Interviewer: What chemical problem does this site pose?

Designer: The target, a bacterial DUF1311 domain-containing protein, presents acidic residues, arginines and exposed hydrophobic side chains across helices and loops. Our antibody Fv has to accommodate both charges while covering the greasy surface. Every structure and outcome here is computed rather than measured.

Interviewer: The target sequence is: MRFACLLMAGCLGTVALQVQAATGYSQEYIQCMNFSYGKTAKLQKCVKKELKAQNKRLKKNYKTYLELNAGYRNNIRDQHTVWQRKLSQQCKLTMNTQYAQIKQGQCALEMVKDQANLYQSRSYRAGV

The starting Fv is: VH: QVQLVQSGAEVKKPGASVKVSCKASGYTFTDYIIHWVRQAPGQGLEWMGYIDPRKGKTKYHQNFKDRVTMTRDTSISTAYMELSRLRSDDTAVYYCARPMGKYMTLGPLPYWGQGTTVTVSS VL: DIVMSQSPSSLSASVGDRVTITCKSSQSVKLYKNAGDELAWYQQKPGKSPKLLIWWASSLQSGVPDRFSGSGSGTDFTLTISSLQPEDFATYYCQQDLRLPTFGQGTKLEIK

In silico complex, binder last:
Amino acid sequence: MRFACLLMAGCLGTVALQVQAATGYSQEYIQCMNFSYGKTAKLQKCVKKELKAQNKRLKKNYKTYLELNAGYRNNIRDQHTVWQRKLSQQCKLTMNTQYAQIKQGQCALEMVKDQANLYQSRSYRAGV
Amino acid sequence: QVQLVQSGAEVKKPGASVKVSCKASGYTFTDYIIHWVRQAPGQGLEWMGYIDPRKGKTKYHQNFKDRVTMTRDTSISTAYMELSRLRSDDTAVYYCARPMGKYMTLGPLPYWGQGTTVTVSS
Amino acid sequence: DIVMSQSPSSLSASVGDRVTITCKSSQSVKLYKNAGDELAWYQQKPGKSPKLLIWWASSLQSGVPDRFSGSGSGTDFTLTISSLQPEDFATYYCQQDLRLPTFGQGTKLEIK
């Protein structure tokens, strides 16, 4: 069933739904978490991969935000540094277990995703 | 340095229209949204709407939607706000204001015009 | 519209006093769960345009004295003047920009 498999390829994670979801998480991350069935090694890989992607997105959006607000660069850099400190303090590793590492990664992922969304929205936001 | 210079005071009768201008200088006019805000005597600030000068796209507060028209002339870096069917309670100072960032539709307003007093009386 | 309620409506204070003005929104003005308090503070003196003091809850605008500070998150915000000066006589407004902008009713600060 090569054509049926290709039409169903989205179900097997081969769908090119590489776009950011409305929440800011990738479709790959959502599918990865859903199909891990709670297995800690798979969950950790999902989180690590998405965190790498969201940090790249954050860096891109932060650069655009600085460019579009050139008169405010120093203040924006100072606030970004404050946010980085908050990230480290809020998302501390509580134990040296794989579950604790997943929870730390999910904490960081949520904060990074929200900050990347914030910089995007503050750079270019459609009216309400 | 960024500057917004508005047209002079106006005295109008009820039922007339007024068109207030806001001339921008010190920046690229088409890169920034222009907001319009008014203040009745002894009252607070009331947001009226904005215009994106690139495409002329507007957003109006529902209270003004049927009576306000915001336009711009990019060749002279000037935004306009026209309010029709004036009533005595439209007596106010009318301000134009610009957000801090390029293409920012909603955000802090660090730059304001000097205000245009519009008086509506019989 | 998001309603912005300021407290007090007016106050009198002496030079050197610490002054606080509060602003409460009818709903959260956070843009994202962990980021973005879309609130600004303005000062307005009689016959003058509003002057931006604080942007996005806590960032001090260029040229504003550091005796001004902003704090709070979500629905509850505070503007603080740590040592009141004679030139701080004005009306102060909070404003949200999460949605169509709305302003608080203002707080008139009079110097004794």

How do we refer to residues?

Designer: Binder residues carry VH or VL, and all others belong to the target. Numbering is sequential along each chain, not an antibody scheme. Each trial is compared with the running best, initially the starting Fv.

Interviewer: Tell me what VH Leu106Gln does to affinity for the target.

Designer: Lowers it, by prediction. This CDR-H3 leucine rests against Arg125 and hydrogen-bonds to it through its own backbone. Glutamine keeps the contact without the bond, and VL Gln61 loses its packing against Tyr72. A polar amide may suit arginine's hydrocarbon stem less well.

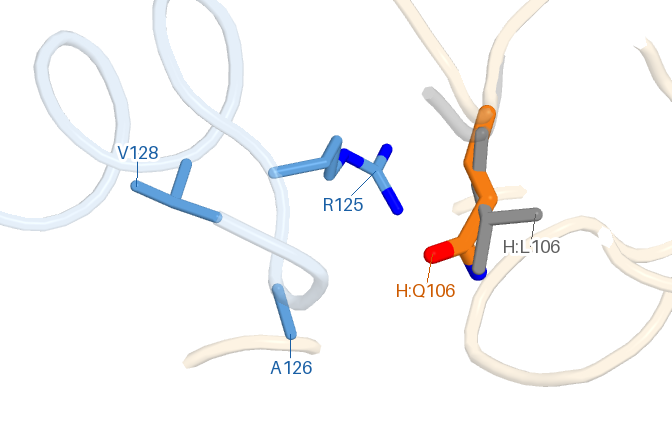
VH Leu106Gln, with the old side chain in gray, the new in orange, and target Arg125, Ala126 and Val128 in blue. Throughout, dashed lines are the polar contacts of just the one model drawn; the discussion ignores those that don't recur across predictions.

Interviewer: Tell me if VH Thr105Trp compromises binding.

Designer: Yes, predicted binding is severely compromised. Threonine's hydrogen bond to the Arg125 backbone gives way to a ring lying against Ala126 and Gly127. VL Tyr32 gains a bond to the Asn117 backbone, but VH Lys102 lets go of Leu68 and VH Leu106 loses its backbone bond. The bulk probably displaces CDR-H3.

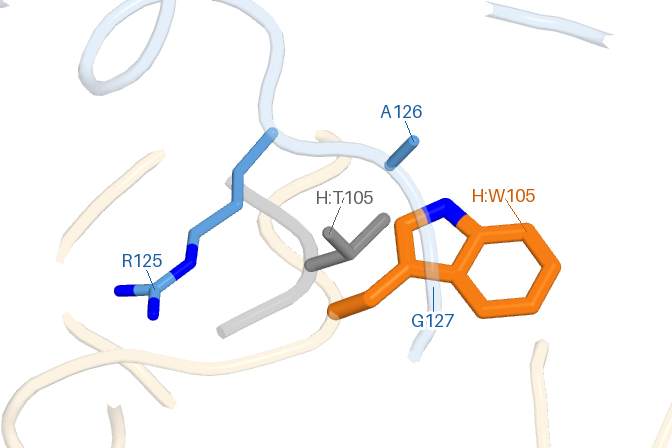
VH Thr105Trp with target Arg125, Ala126 and Gly127.

Interviewer: Is complex formation favoured or disfavoured by VH Thr105Leu?

Designer: Neither; the prediction is about the same. Leucine also gives up the hydrogen bond, but leans on Arg125 and preserves the loop's other contacts. That suggests tryptophan's problem is size. Threonine stays.

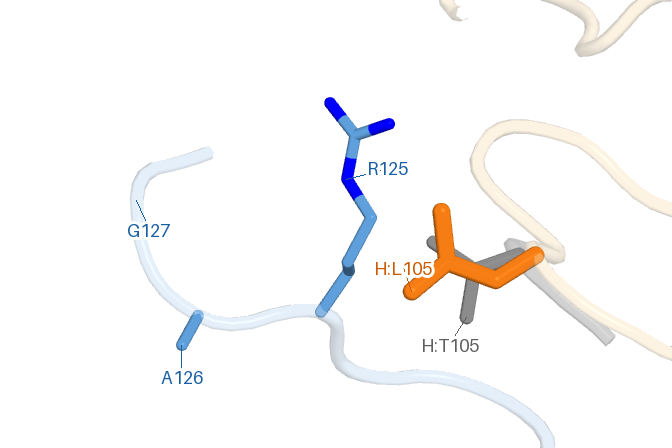
VH Thr105Leu with target Arg125, Ala126 and Gly127.

Interviewer: Does VL Tyr32Ser impair binding?

Designer: Yes, modelled binding is impaired. This CDR-L1 tyrosine spreads over Asp114, Asn117, Leu118 and Ser121, hydrogen-bonding to the last. Serine reaches only Asp114, apparently too short to span that helical face. The VH Leu106 backbone bond also goes.

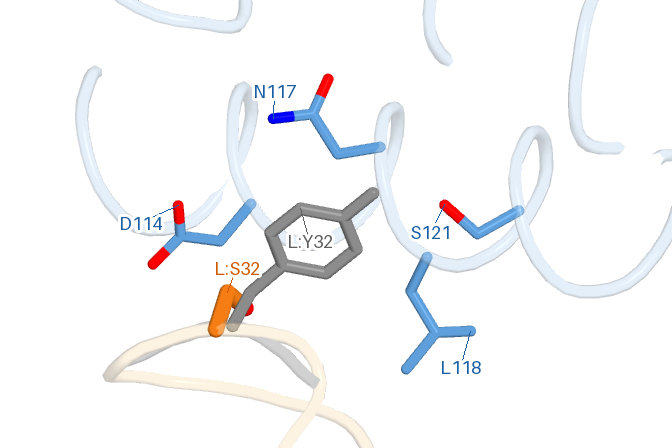
VL Tyr32Ser with target Asp114, Asn117, Leu118 and Ser121.

Interviewer: Is binding gained or reduced with VL Tyr32Leu?

Designer: Reduced, in the prediction. Leucine retains Asn117 and Leu118 but misses Asp114 and Ser121, while several contacts elsewhere rearrange. Together, the two replacements suggest that this surface suits a broad ring with a polar tip.

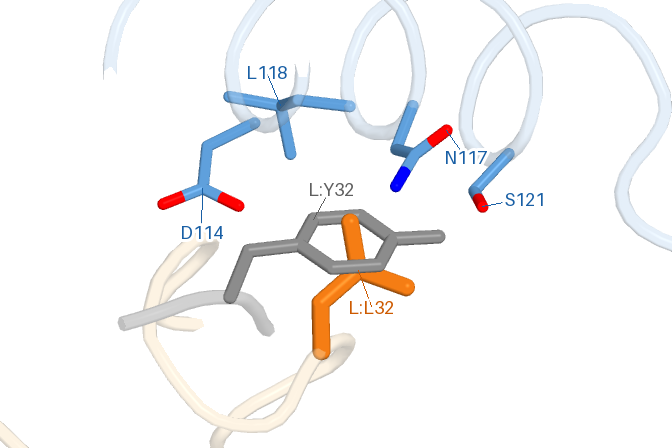
VL Tyr32Leu with target Asp114, Asn117, Leu118 and Ser121.

Interviewer: What does VH Tyr50Leu do to affinity?

Designer: Raises it, as computed, making this the running best. In CDR-H2, tyrosine only grazes Gly127, and leucine only grazes Val128. The VL Leu98 backbone gains a hydrogen bond to Arg125, while VH Thr105 and VH Leu106 lose theirs. These contacts don't explain the gain, but they caution against blaming earlier setbacks on the VH Leu106 bond alone.

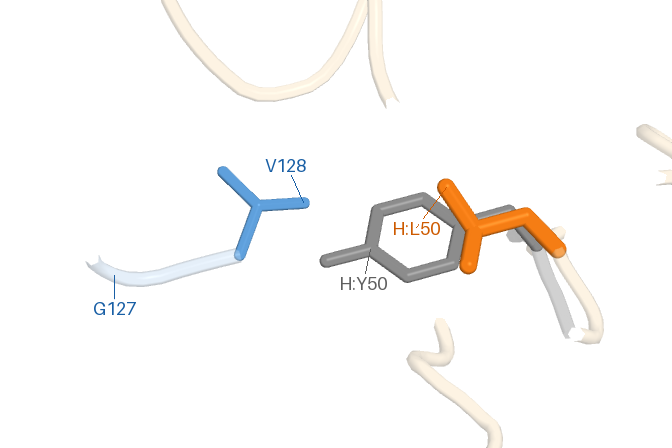
VH Tyr50Leu with target Gly127 and Val128.

Interviewer: Tell me if VL Trp55Leu compromises binding.

Designer: It doesn't; it strengthens predicted binding and joins VH Tyr50Leu in the running best. This framework tryptophan contacts Tyr72, Asn75 and Gln79, whereas leucine keeps only Tyr72. However, VH Met100 now meets Asn69, VH Pro110 meets Tyr72, and VL Trp56 meets Asn75. A smaller hydrophobic side chain may let its neighbours settle closer.

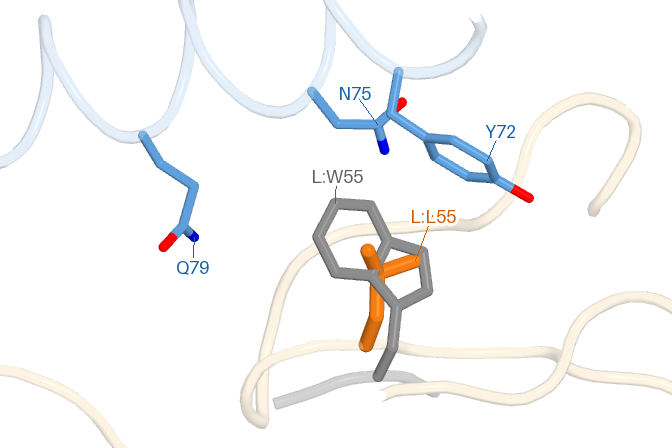
VL Trp55Leu with target Tyr72, Asn75 and Gln79.

Interviewer: Does VH Lys102Val favour or disfavour complex formation?

Designer: Neither; modelled formation is essentially unaffected. Both residues touch Leu68 and share a backbone-to-backbone hydrogen bond with it, which requires no charged side chain. Neighbouring VH Tyr103 loses its Leu68 contact at no evident cost. Lysine stays.

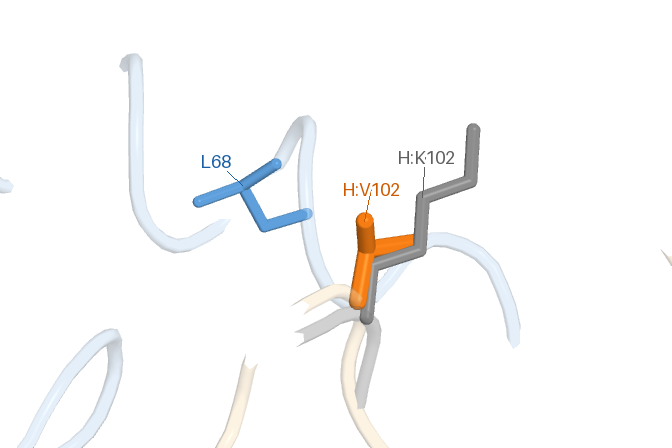
VH Lys102Val with target Leu68.

Interviewer: Does VH Pro110Asn impair binding?

Designer: No; predicted binding is left intact. Asparagine keeps this CDR-H3 proline's contact with Tyr72 and adds a hydrogen bond to it. The bond may merely repay the cost of taking an amide out of water. Proline is retained.

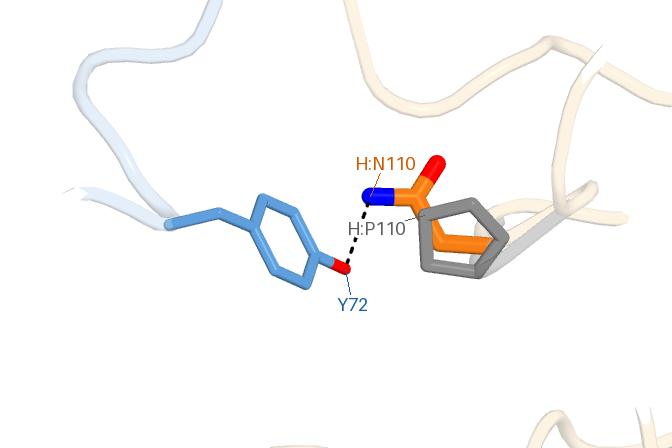
VH Pro110Asn with target Tyr72.

Interviewer: Is binding gained or reduced with VL Leu100Ile?

Designer: Neither; it's computed to be about unchanged. In the running best, this CDR-L3 leucine has no consistent target contact, and isoleucine finds none either. VL Lys33 gains a backbone bond to Asp114 without apparent benefit, and the mutation isn't kept.

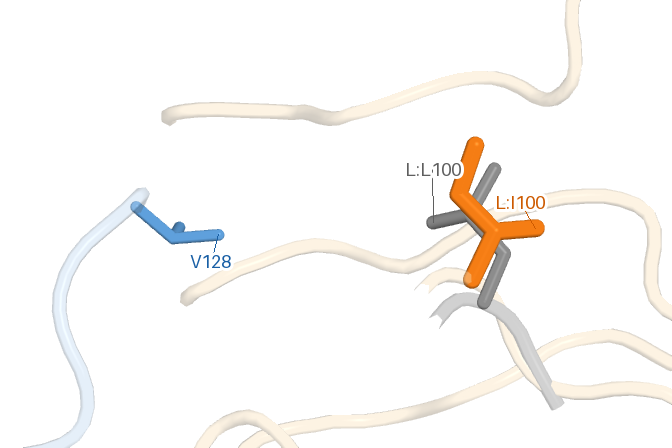
VL Leu100Ile with target Val128.

Interviewer: Tell me what VL Asp37Gln does to affinity.

Designer: Leaves it about where it is, by prediction. Either residue at this CDR-L1 position only brushes Arg122, so the negative charge seems to contribute little. VL Trp56 loses contact with Tyr65. Aspartate stays.

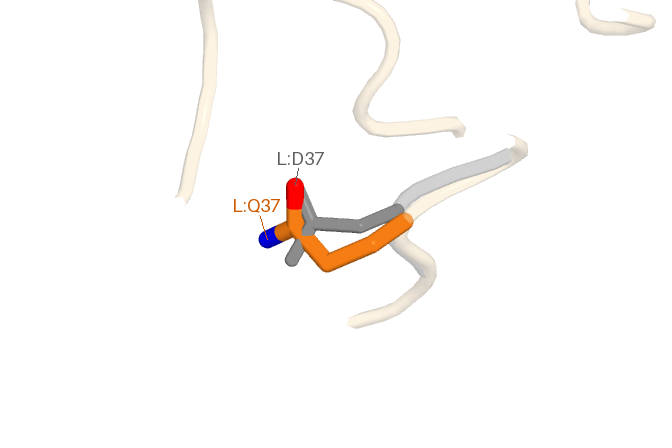
VL Asp37Gln, with no target residue close enough to be drawn.

Interviewer: Does VL Lys33Pro compromise binding?

Designer: No, modelled binding is intact. Lysine lies against Glu110 and forms a salt bridge with it, while proline just skims Asp114. VL Asn34 also loses a hydrogen bond to Glu110. Water may compete well for these polar partners, or proline's rigidity may compensate. The running best keeps lysine.

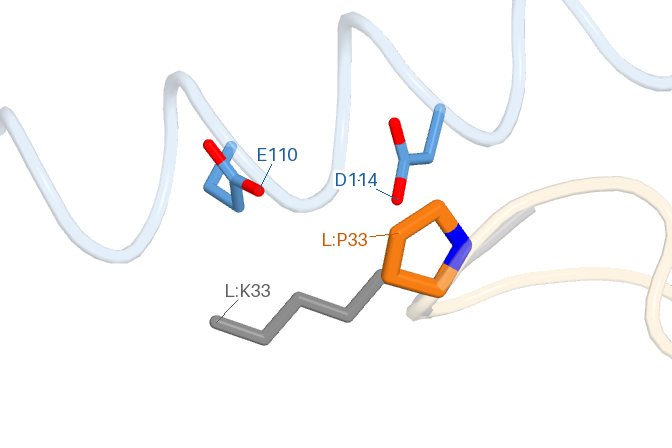
VL Lys33Pro with target Glu110 and Asp114.

Interviewer: Is complex formation favoured or disfavoured by VL Leu55Ser?

Designer: Disfavoured, in the prediction. Leucine touches Tyr72, but serine makes no lasting target contact. VH Met100 loses Asn69, VL Trp56 loses Asn75, and VL Gln61 loses its bond to Tyr72. New bonds from VH Gly101 to Asn69 and VH Tyr111 to Tyr72 apparently don't compensate. Shrinking this position seems useful only while enough hydrophobic side chain remains to meet Tyr72.

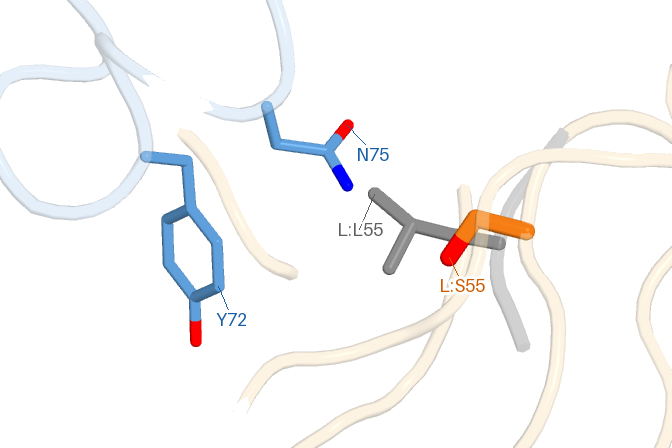
VL Leu55Ser with target Tyr72 and Asn75.

Interviewer: Does VL Asp97Trp impair binding?

Designer: No; binding is expected to stay much the same. In the running best, this CDR-L3 residue bonds to Arg125 through its backbone, and tryptophan does too, which probably explains the tolerance. VL Leu31 loses Ser121 and VL Trp56 loses Tyr65. The mutation isn't carried forward.

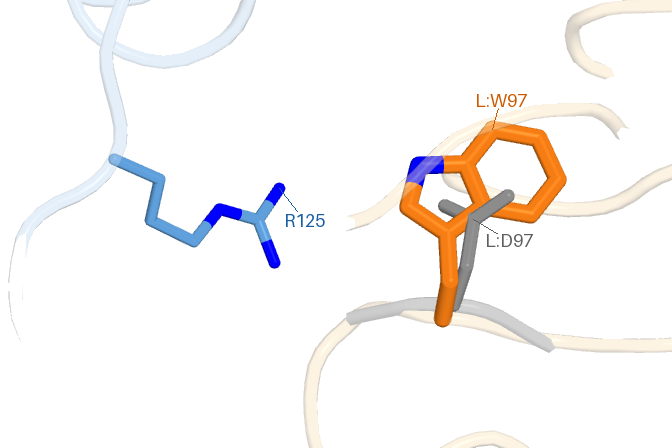
VL Asp97Trp with target Arg125.

Interviewer: Is binding gained or reduced with VL Arg99Tyr?

Designer: Neither, as modelled. This CDR-L3 arginine scarcely reaches the target's Arg125, and tyrosine has no regular partner, so the position looks peripheral. VL Lys33 again picks up a backbone bond to Asp114. Arginine stays.

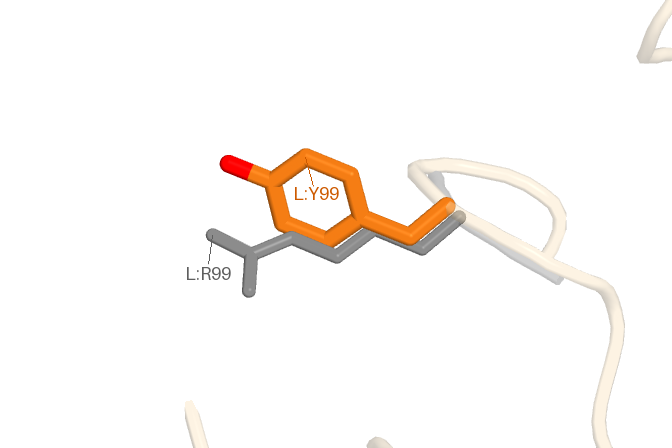
VL Arg99Tyr, with no target residue close enough to be drawn.

Interviewer: What does VL Asn34Asp do to affinity?

Designer: Lowers it, by prediction. This CDR-L1 asparagine hydrogen-bonds to Glu110 and Asp114, nestles against Met111 and Asp114, and bonds to Asp114 through its backbone as well. Aspartate loses that network and puts a negative charge beside both acids. Since the shape hardly changes, repulsion and the missing amide donor are the likely causes.

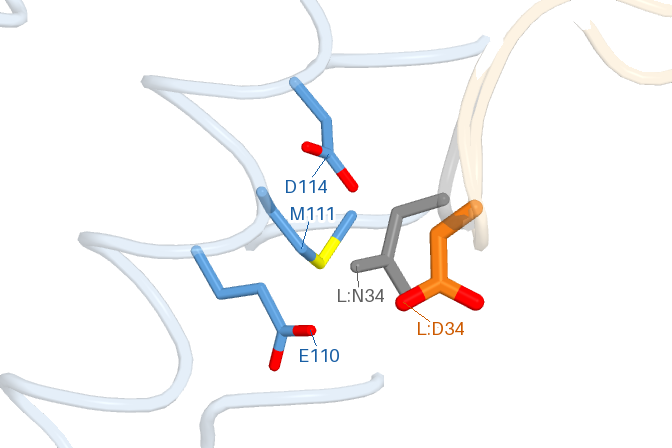
VL Asn34Asp with target Glu110, Met111 and Asp114.

Interviewer: Which design is best overall?

Designer: The one carrying VH Tyr50Leu and VL Trp55Leu. It is predicted to bind better than the start, with a confidently modelled interface.

Its sequence is: VH: QVQLVQSGAEVKKPGASVKVSCKASGYTFTDYIIHWVRQAPGQGLEWMGLIDPRKGKTKYHQNFKDRVTMTRDTSISTAYMELSRLRSDDTAVYYCARPMGKYMTLGPLPYWGQGTTVTVSS VL: DIVMSQSPSSLSASVGDRVTITCKSSQSVKLYKNAGDELAWYQQKPGKSPKLLILWASSLQSGVPDRFSGSGSGTDFTLTISSLQPEDFATYYCQQDLRLPTFGQGTKLEIK

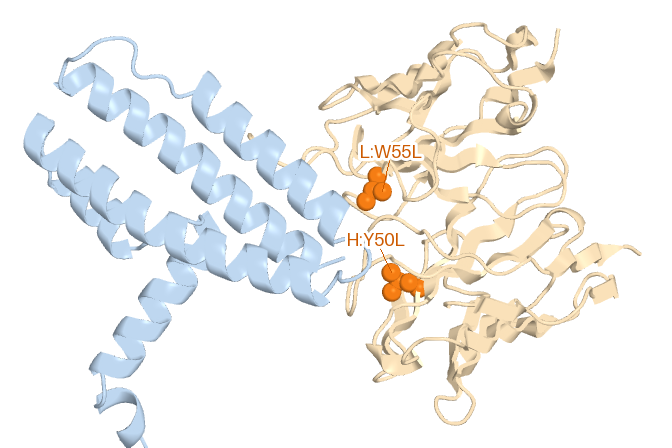
The whole final complex, with the target in pale blue, the binder in pale orange, and the VH Leu50 and VL Leu55 side chains as orange spheres.

Interviewer: What does this target want from a binder?

Designer: Along the helix from Glu110 to Ser121, the predictions favor tyrosine's ring and hydroxyl at VL 32 and a neutral hydrogen-bond donor at VL 34. They favor a medium hydrophobic side chain at VL 55 against Tyr72, and leucine over glutamine at VH 106 against Arg125. Leucine is also preferred to tyrosine at VH 50, for unclear reasons.

The modelled interface also includes salt bridges from VL Glu38 to Arg122 and Arg125, and broad packing by VL Trp56, though no trial tests either. There appears to be freedom where the backbone does the bonding, at VH 102 and VL 97, and at the fringes.

The predictions argue against tryptophan's bulk at VH 105, losing the ring at VL 32, a small polar residue at VL 55, and a negative charge at VL 34 beside the target's acidic pair.